Biochemist: What surface does this nanobody cover on its target, a glutaredoxin domain-containing protein from Bacillaceae? Here are the sequences, each numbered sequentially, without antibody numbering.

Target: MEQLTLYTITSCIECGKIKSYLNKKEIPFEEINLFEQPNKQQELLNYTGDSIVPTIIHMGKVLEIGDL

Starting nanobody: QVQLQESGGGLVQPGGSLRLSCAASGLTSGTYIMGWFRQAPGKEREFVAMISWNGGSTDYADSVKGRFTISRDNGKNTVYLQMDSLKPEDTAVYYCAAVSLSRYSPTRILLDFSWGQGTQVTVSS

Predicted structure:
Amino acid sequence: MEQLTLYTITSCIECGKIKSYLNKKEIPFEEINLFEQPNKQQELLNYTGDSIVPTIIHMGKVLEIGDL
Amino acid sequence: QVQLQESGGGLVQPGGSLRLSCAASGLTSGTYIMGWFRQAPGKEREFVAMISWNGGSTDYADSVKGRFTISRDNGKNTVYLQMDSLKPEDTAVYYCAAVSLSRYSPTRILLDFSWGQGTQVTVSS
């Protein structure tokens, strides 16, 4: 089962809220911080057409928090 | 259009210090995060340090914590990176970045990265 991927940046309040939610629900995820790995921005552009954070990807699809 | 110009690079001996500057122009109203990244030959560009636009929040890569300090000049569009206790491993082209943060929705932020041309830092005996 493929793990969720969460795209974030440092010092992002909404990103922090999503991380807290996933941790409280004990949903495992990989975090990609776009400040730490700016080359990963291209992956996000491929999924959504824009560099938008926080963004949750699972099985190649963008998820909303309500899908969890 | 955001434009970033780095300066202050050079050749320095191990244990030495350099101070990089990044002058930004073309910033629009809004929220920006300023940062420094570096790229050694044959490696990916990696994060070094960031500072929020208001200067209240900073973060550093583990490899530079305690040795590098990012700061900004209040009222000026200039960000600095003070690099102390330099090691040969710090040799790289250092890039300034500005990341504009705009509201995409109540819960999502649109990012736009702007990069400088880079300044070479070489640490060698």
């Amino acid at each position: 089962m493929e793990q969720l991927t969460l795209y974030t940046i440092t010092s992002c309040i909404e990103c922090g809220k999503i991380k807290s939610y996933l941790n409280k629900k004990e949903i495992p995820f990989e975090e990609i911080n776009l400040f730490e790995q700016p080359n990963k921005q291209q992956e996000l552009l491929n999924y959504t057409g824009d560099s938008i954070v926080p963004t949750i990807i699972h099985m190649g699809k963008v998820l909303e928090i309500g899908d969890l | 259009q955001v434009q970033l110009q780095e300066s202050g690079g050079g050749l320095v001996q191990p244990g030495g210090s350099l101070r990089l500057s990044c002058a930004a122009s073309g910033l629009t109203s809004g929220t920006y995060i300023m940062g420094w990244f570096r790229q050694a030959p044959g490696k990916e560009r990696e994060f070094v340090a960031m500072i929020s636009w208001n200067g209240g929040s900073t973060d550093y890569a583990d490899s530079v914590k305690g040795r590098f300090t990012i700061s900004r000049d209040n009222g000026k569009n200039t960000v600095y990176l003070q690099m102390d206790s330099l090691k040969p491993e710090d040799t790289a082209v250092y890039y300034c970045a500005a990341v504009s943060l705009s509201r995409y929705s109540p819960t999502r932020i649109l990012l736009d990265f702007s990069w400088g041309q880079g300044t070479q830092v070489t640490v060698s005996s």

Structural biologist: It covers a patch of target loops around Ile9 and Phe35, the helical residues Pro38 and Gln41, and the strand from Ser51 to Val53. All structures and binding effects here are computed, not measured.

Biochemist: What does p.Phe113Leu do in the binder's CDR3?

Structural biologist: It ranks worse than the starting sequence. The phenyl ring lies against target Leu34, Phe35 and Gln41, whereas leucine only grazes Gln41, probably lacking the breadth to cover that patch.

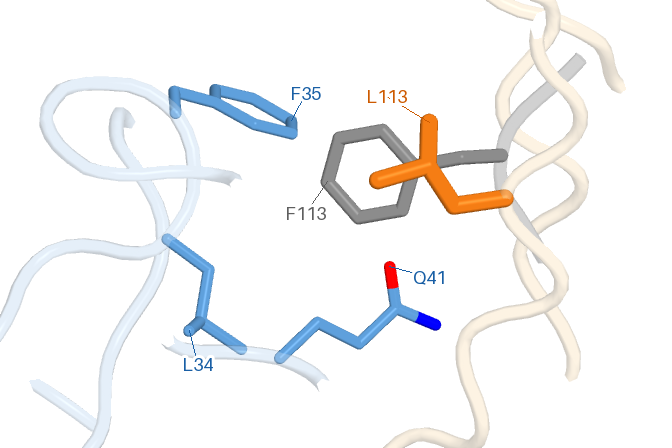
Binder swap p.Phe113Leu beside target Leu34, Phe35 and Gln41, with the old side chain gray, the new one orange and target residues blue. In every panel, a dashed line is a polar contact in that particular model; only those that persist from model to model count as bonds in the text.

Biochemist: And p.Leu111Thr + p.Phe113Leu, both in CDR3?

Structural biologist: That mutant is predicted to diminish binding. Binder Leu111 rests on target Ile9, Ser51 and Val53. Threonine keeps Ile9 and the backbone bond to Ser51, adding hydrogen bonds there, but loses Val53. Binder Leu113 shifts to target Pro38. New contacts elsewhere, including a salt bridge from binder Arg103 to target Glu14, apparently cannot compensate.

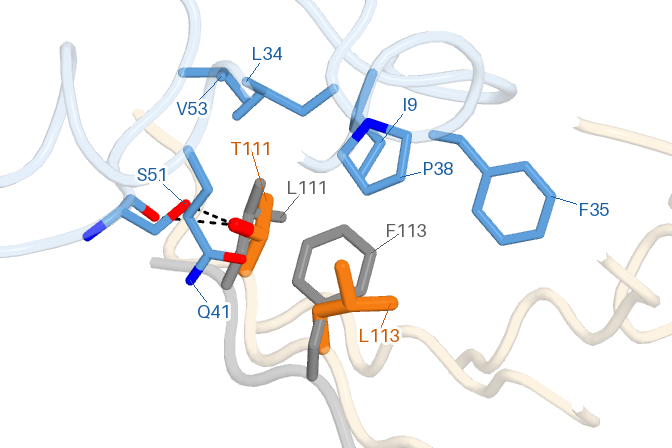
Swaps p.Leu111Thr + p.Phe113Leu near target Ile9, Phe35, Pro38, Ser51 and Val53.

Biochemist: How about p.Phe113Thr?

Structural biologist: The swap is computed to be unfavorable. Like leucine, threonine gives up target Leu34 and Phe35 and hardly reaches Gln41, again suggesting a need for a large hydrophobic face.

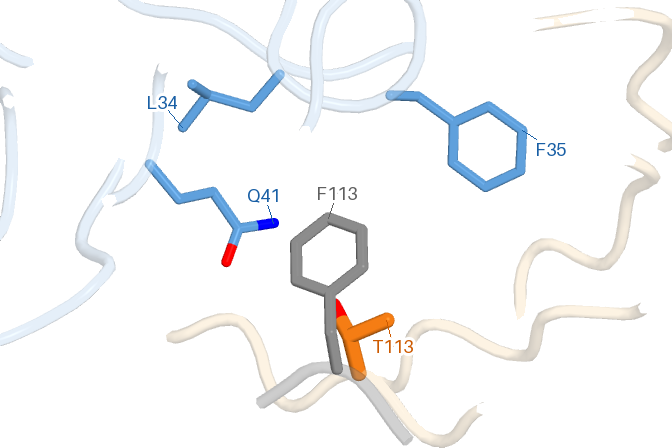
Swap p.Phe113Thr with target Leu34, Phe35 and Gln41.

Biochemist: What about the CDR3 pair p.Arg108Asn + p.Phe113Tyr?

Structural biologist: It ranks far worse. Binder Arg108 normally leans on target Ile52 and forms a salt bridge with Glu64. Asparagine is shorter and neutral, while tyrosine adds a hydroxyl to the ring beside target Phe35. No reliable pose emerges, and either swap could be responsible.

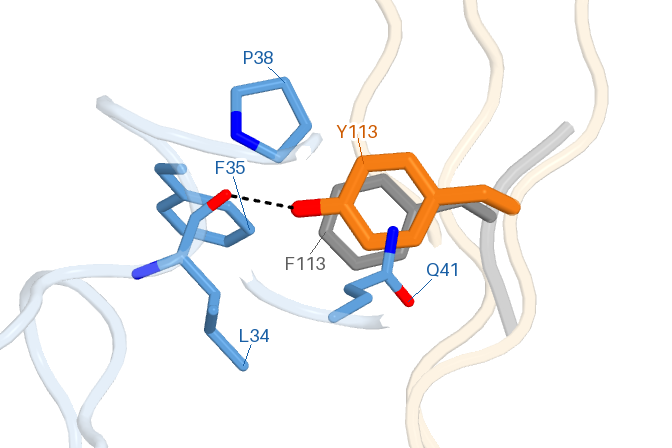
Swap p.Phe113Tyr with target Leu34, Phe35, Pro38 and Gln41.

Biochemist: And p.Thr107Trp + p.Leu111His, in the same loop?

Structural biologist: Together they are predicted to destabilize the complex. Tryptophan only brushes target Val53, gaining nothing over threonine's marginal contacts. The more polar histidine loses leucine's packing and its backbone bond to target Ser51, a plausible cause, though not an isolated one.

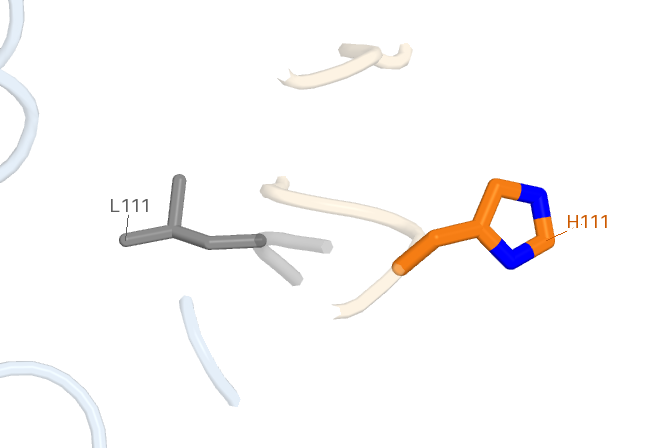
Swap p.Leu111His, with the old binder laid onto the new pose and no target residue close enough to draw.

Biochemist: What happens with p.Ser102Arg in CDR3?

Structural biologist: It ranks about the same, so the parent sequence is still the starting one. Neither side chain touches the target steadily. Binder Leu101 loses its contact with target Ile9, at no evident cost.

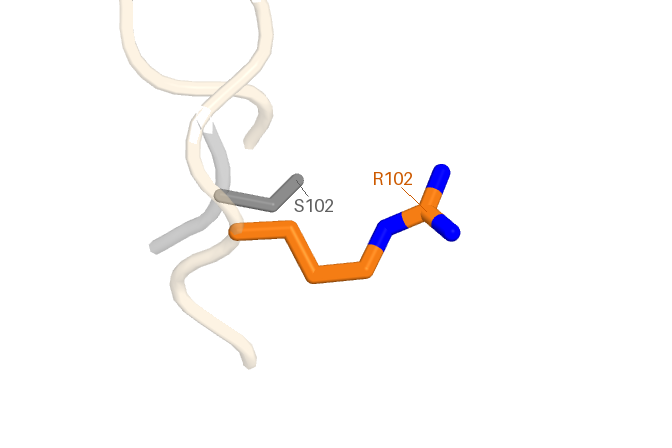
Swap p.Ser102Arg, with no target residue close enough to draw.

Biochemist: And p.Ile109Tyr, further along CDR3?

Structural biologist: This mutant is predicted to boost binding and becomes the parent sequence. Isoleucine offers just a backbone hydrogen bond to target Val53. Tyrosine keeps it and also settles against Cys12 and Glu14. That added surface probably outweighs binder Phe113 slipping off target Leu34.

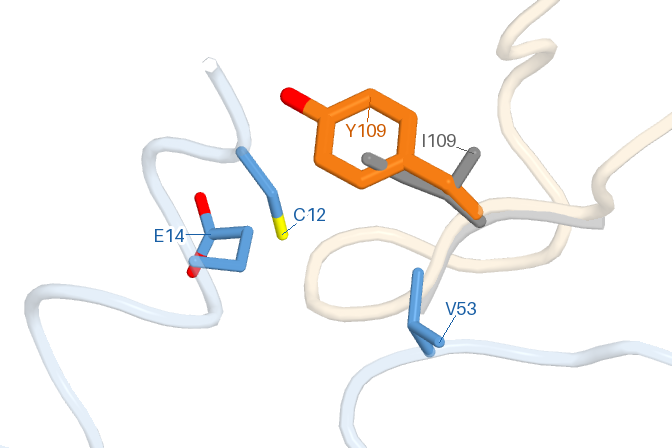
Swap p.Ile109Tyr with target Cys12, Glu14 and Val53.

Biochemist: What does p.Val99Glu do near the start of CDR3?

Structural biologist: It is computed to be strongly unfavorable. Valine nestles against target Ile9 and Phe35, and with glutamate the binder cannot be placed confidently. Burying a charge between those hydrophobic side chains is likely costly.

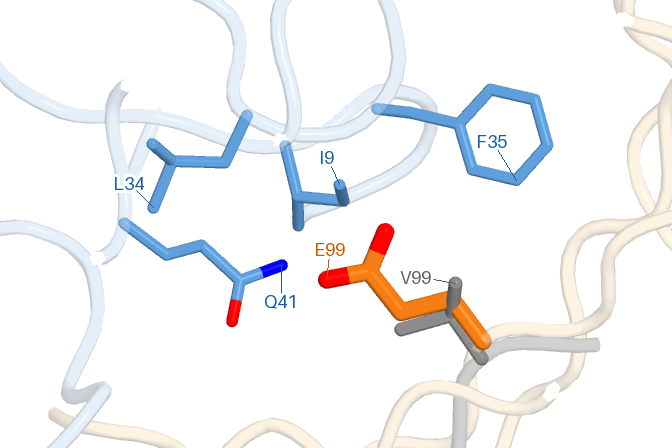
Swap p.Val99Glu with target Ile9, Leu34, Phe35 and Gln41.

Biochemist: And p.Leu111Lys?

Structural biologist: That ranks far worse than the parent sequence, where the leucine touches target Ile9, Leu34, Ser51 and Val53. Lysine yields no dependable pose, presumably because its charge suits this largely nonpolar site poorly.

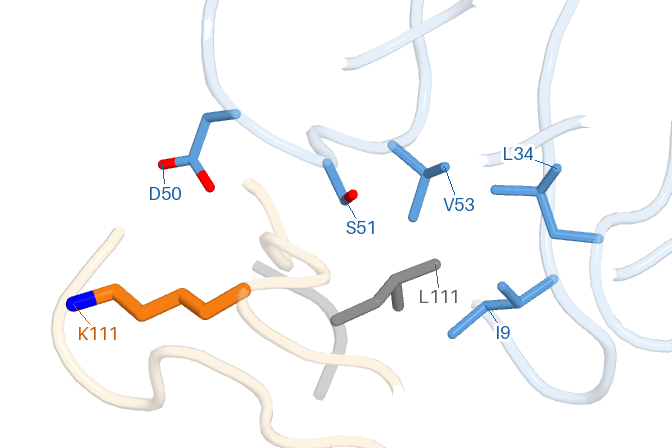
Swap p.Leu111Lys with target Ile9, Leu34, Ser51 and Val53.

Biochemist: How does p.Tyr109Arg + p.Leu110Pro fare?

Structural biologist: The pair is predicted to diminish binding sharply, and leaves the pose uncertain. It removes the ring lying on target Cys12 and Glu14 and the leucine against Asp50. Proline might also distort the binder backbone that pairs with the target strand, but the effects cannot be separated.

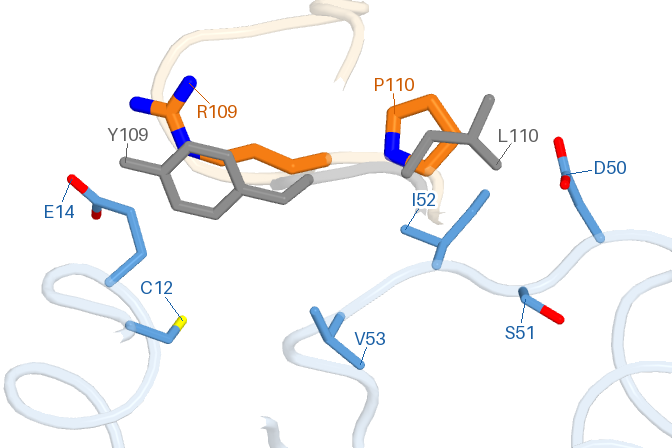
Swaps p.Tyr109Arg + p.Leu110Pro near target Cys12, Glu14, Asp50 and Val53.

Biochemist: What about p.Leu111Phe + p.Phe113Trp?

Structural biologist: The combination ranks worse. Binder Phe111 reaches further than leucine, adding target Gln41, Leu44 and Ile52. Binder Trp113 keeps target Phe35 and hydrogen-bonds to Gln41, but both it and binder Trp115 lose target Pro38. The larger rings may crowd the site, so more contact need not help.

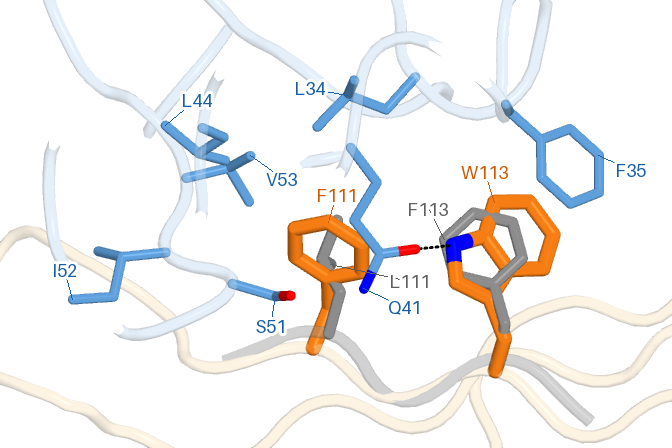
Swaps p.Leu111Phe + p.Phe113Trp near target Leu34, Phe35, Gln41, Leu44 and Ile52.

Biochemist: And p.Arg103Ile in CDR3?

Structural biologist: Predicted binding is essentially unchanged, and the parent sequence stays. The arginine's salt bridge to target Glu14 disappears, while binder Thr107 comes to rest on that glutamate. The bridge seems dispensable.

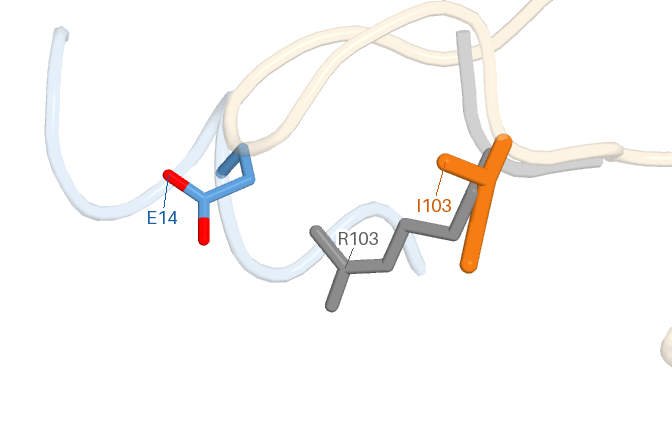
Swap p.Arg103Ile with target Glu14.

Biochemist: What about p.Gly35Tyr + p.Pro106Leu, in CDR1 and CDR3?

Structural biologist: They are predicted to destabilize the complex severely. Where glycine barely meets target Phe35, tyrosine bonds to its backbone and presses on it and Pro38. However, binder framework residues Phe37 and Phe47 both lose target Phe35, suggesting that glycine leaves necessary room. Binder Leu106 loses proline's faint contact with target Glu14 and may share the blame.

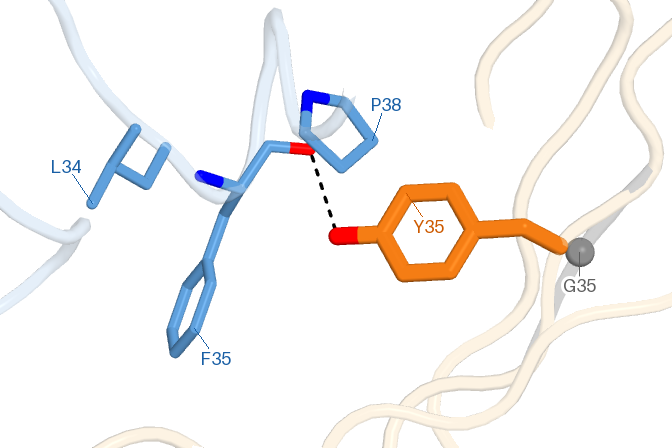
Swap p.Gly35Tyr with target Leu34, Phe35 and Pro38, the old binder laid onto the new pose.

Biochemist: And p.Thr31Ile + p.Leu110Arg, also in CDR1 and CDR3?

Structural biologist: This mutant ranks better, and both swaps enter the parent sequence. Leucine simply rests on target Asp50, whereas arginine forms a salt bridge with it and also lies along Ile52. Binder Ala97 gains target Phe35, among other small shifts. Binder position 31 has no steady contact either way, so the complementary charge is the likelier cause, though it is never tested alone.

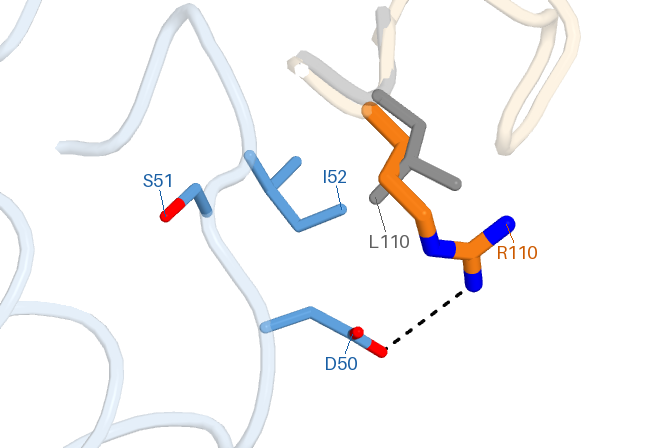
Swap p.Leu110Arg with target Asp50, Ser51 and Ile52.

Biochemist: What does p.Arg108Phe do?

Structural biologist: The swap is computed to be unfavorable. The ring keeps target Ile52 and trades Val53 for Pro54, but cannot form the salt bridge to Glu64. Hydrophobic contact alone seems a poor substitute for arginine here.

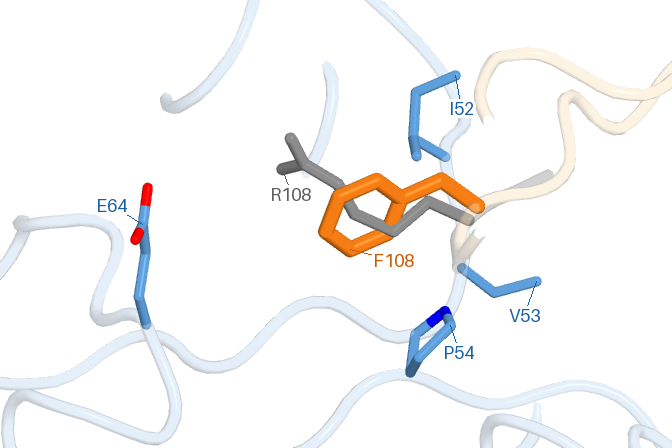
Swap p.Arg108Phe with target Ile52, Val53, Pro54 and Glu64.

Biochemist: And p.Tyr109Pro?

Structural biologist: It ranks far worse. A backbone bond to target Val53 survives, but the packing on Glu14 goes, and binder Arg108 comes off target Val53. Besides removing the aromatic ring, proline probably constrains the loop awkwardly.

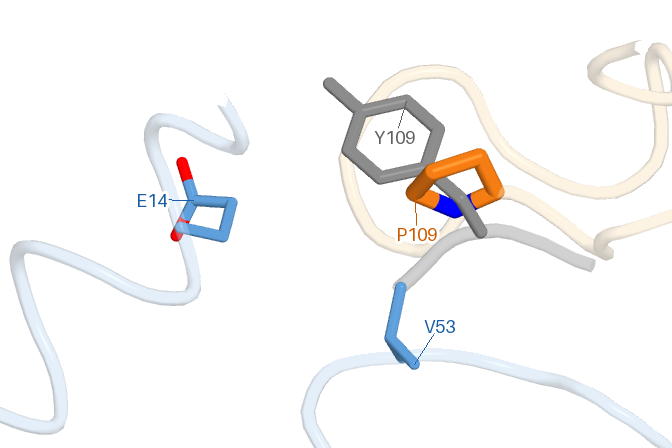
Swap p.Tyr109Pro with target Glu14 and Val53.

Biochemist: How about p.Tyr104Phe + p.Phe113Met in CDR3?

Structural biologist: That mutant is predicted to diminish binding. Binder Phe104 sits on target Ile52 just as tyrosine does. Methionine retains target Phe35 and Pro38 but loses Gln41, and binder Arg108 and Leu111 both release target Val53. Losing the ring at 113 fits the earlier results, though it is not isolated here.

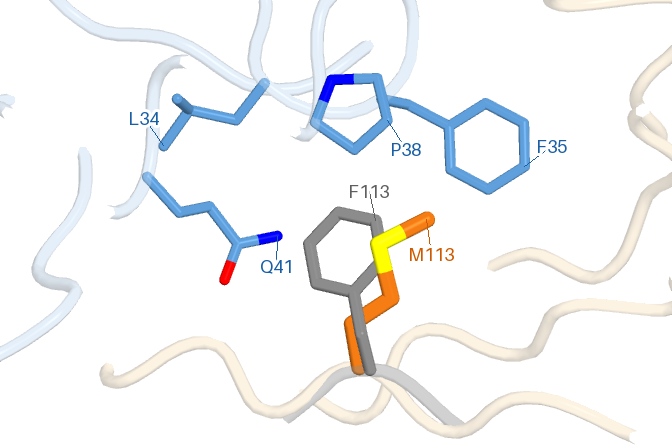
Swap p.Phe113Met with target Leu34, Phe35, Pro38 and Gln41.

Biochemist: Which design comes out best overall?

Structural biologist: The one carrying p.Thr31Ile + p.Ile109Tyr + p.Leu110Arg. It ranks far better than the start, with a moderately confident predicted interface.

Final nanobody: QVQLQESGGGLVQPGGSLRLSCAASGLTSGIYIMGWFRQAPGKEREFVAMISWNGGSTDYADSVKGRFTISRDNGKNTVYLQMDSLKPEDTAVYYCAAVSLSRYSPTRYRLDFSWGQGTQVTVSS

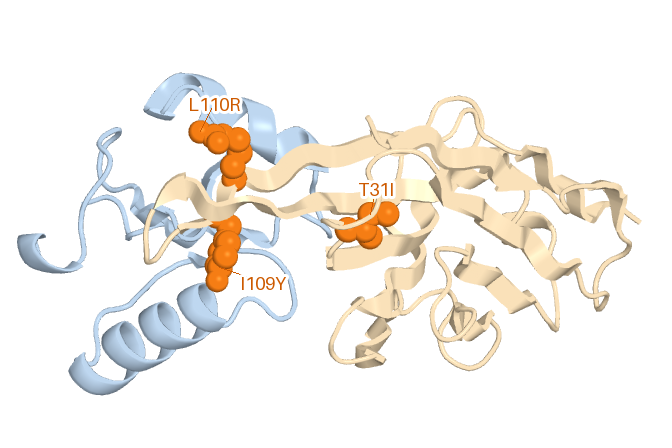
The whole final complex, with the target pale blue, the binder pale orange and side chains that differ from the start as orange spheres.

Biochemist: So what does this target want from a binder?

Structural biologist: The predictions favor a snug hydrophobic cover over target Ile9, Leu34, Phe35 and Pro38. In the binder, that means valine at 99, leucine at 111 and phenylalanine at 113, supported by framework Phe37, Phe47 and Trp115, probably with Gly35 left small.

They also favor binder positions 109 and 111 pairing their backbones with the target strand, tyrosine at 109 against target Glu14, and arginines at 108 and 110 facing target Glu64 and Asp50. Binder positions 102 and 103 look tolerant.

They disfavor charges at binder 99 or 111, smaller side chains at 113, larger rings at 111 and 113 together, and proline in the segment that pairs with the strand.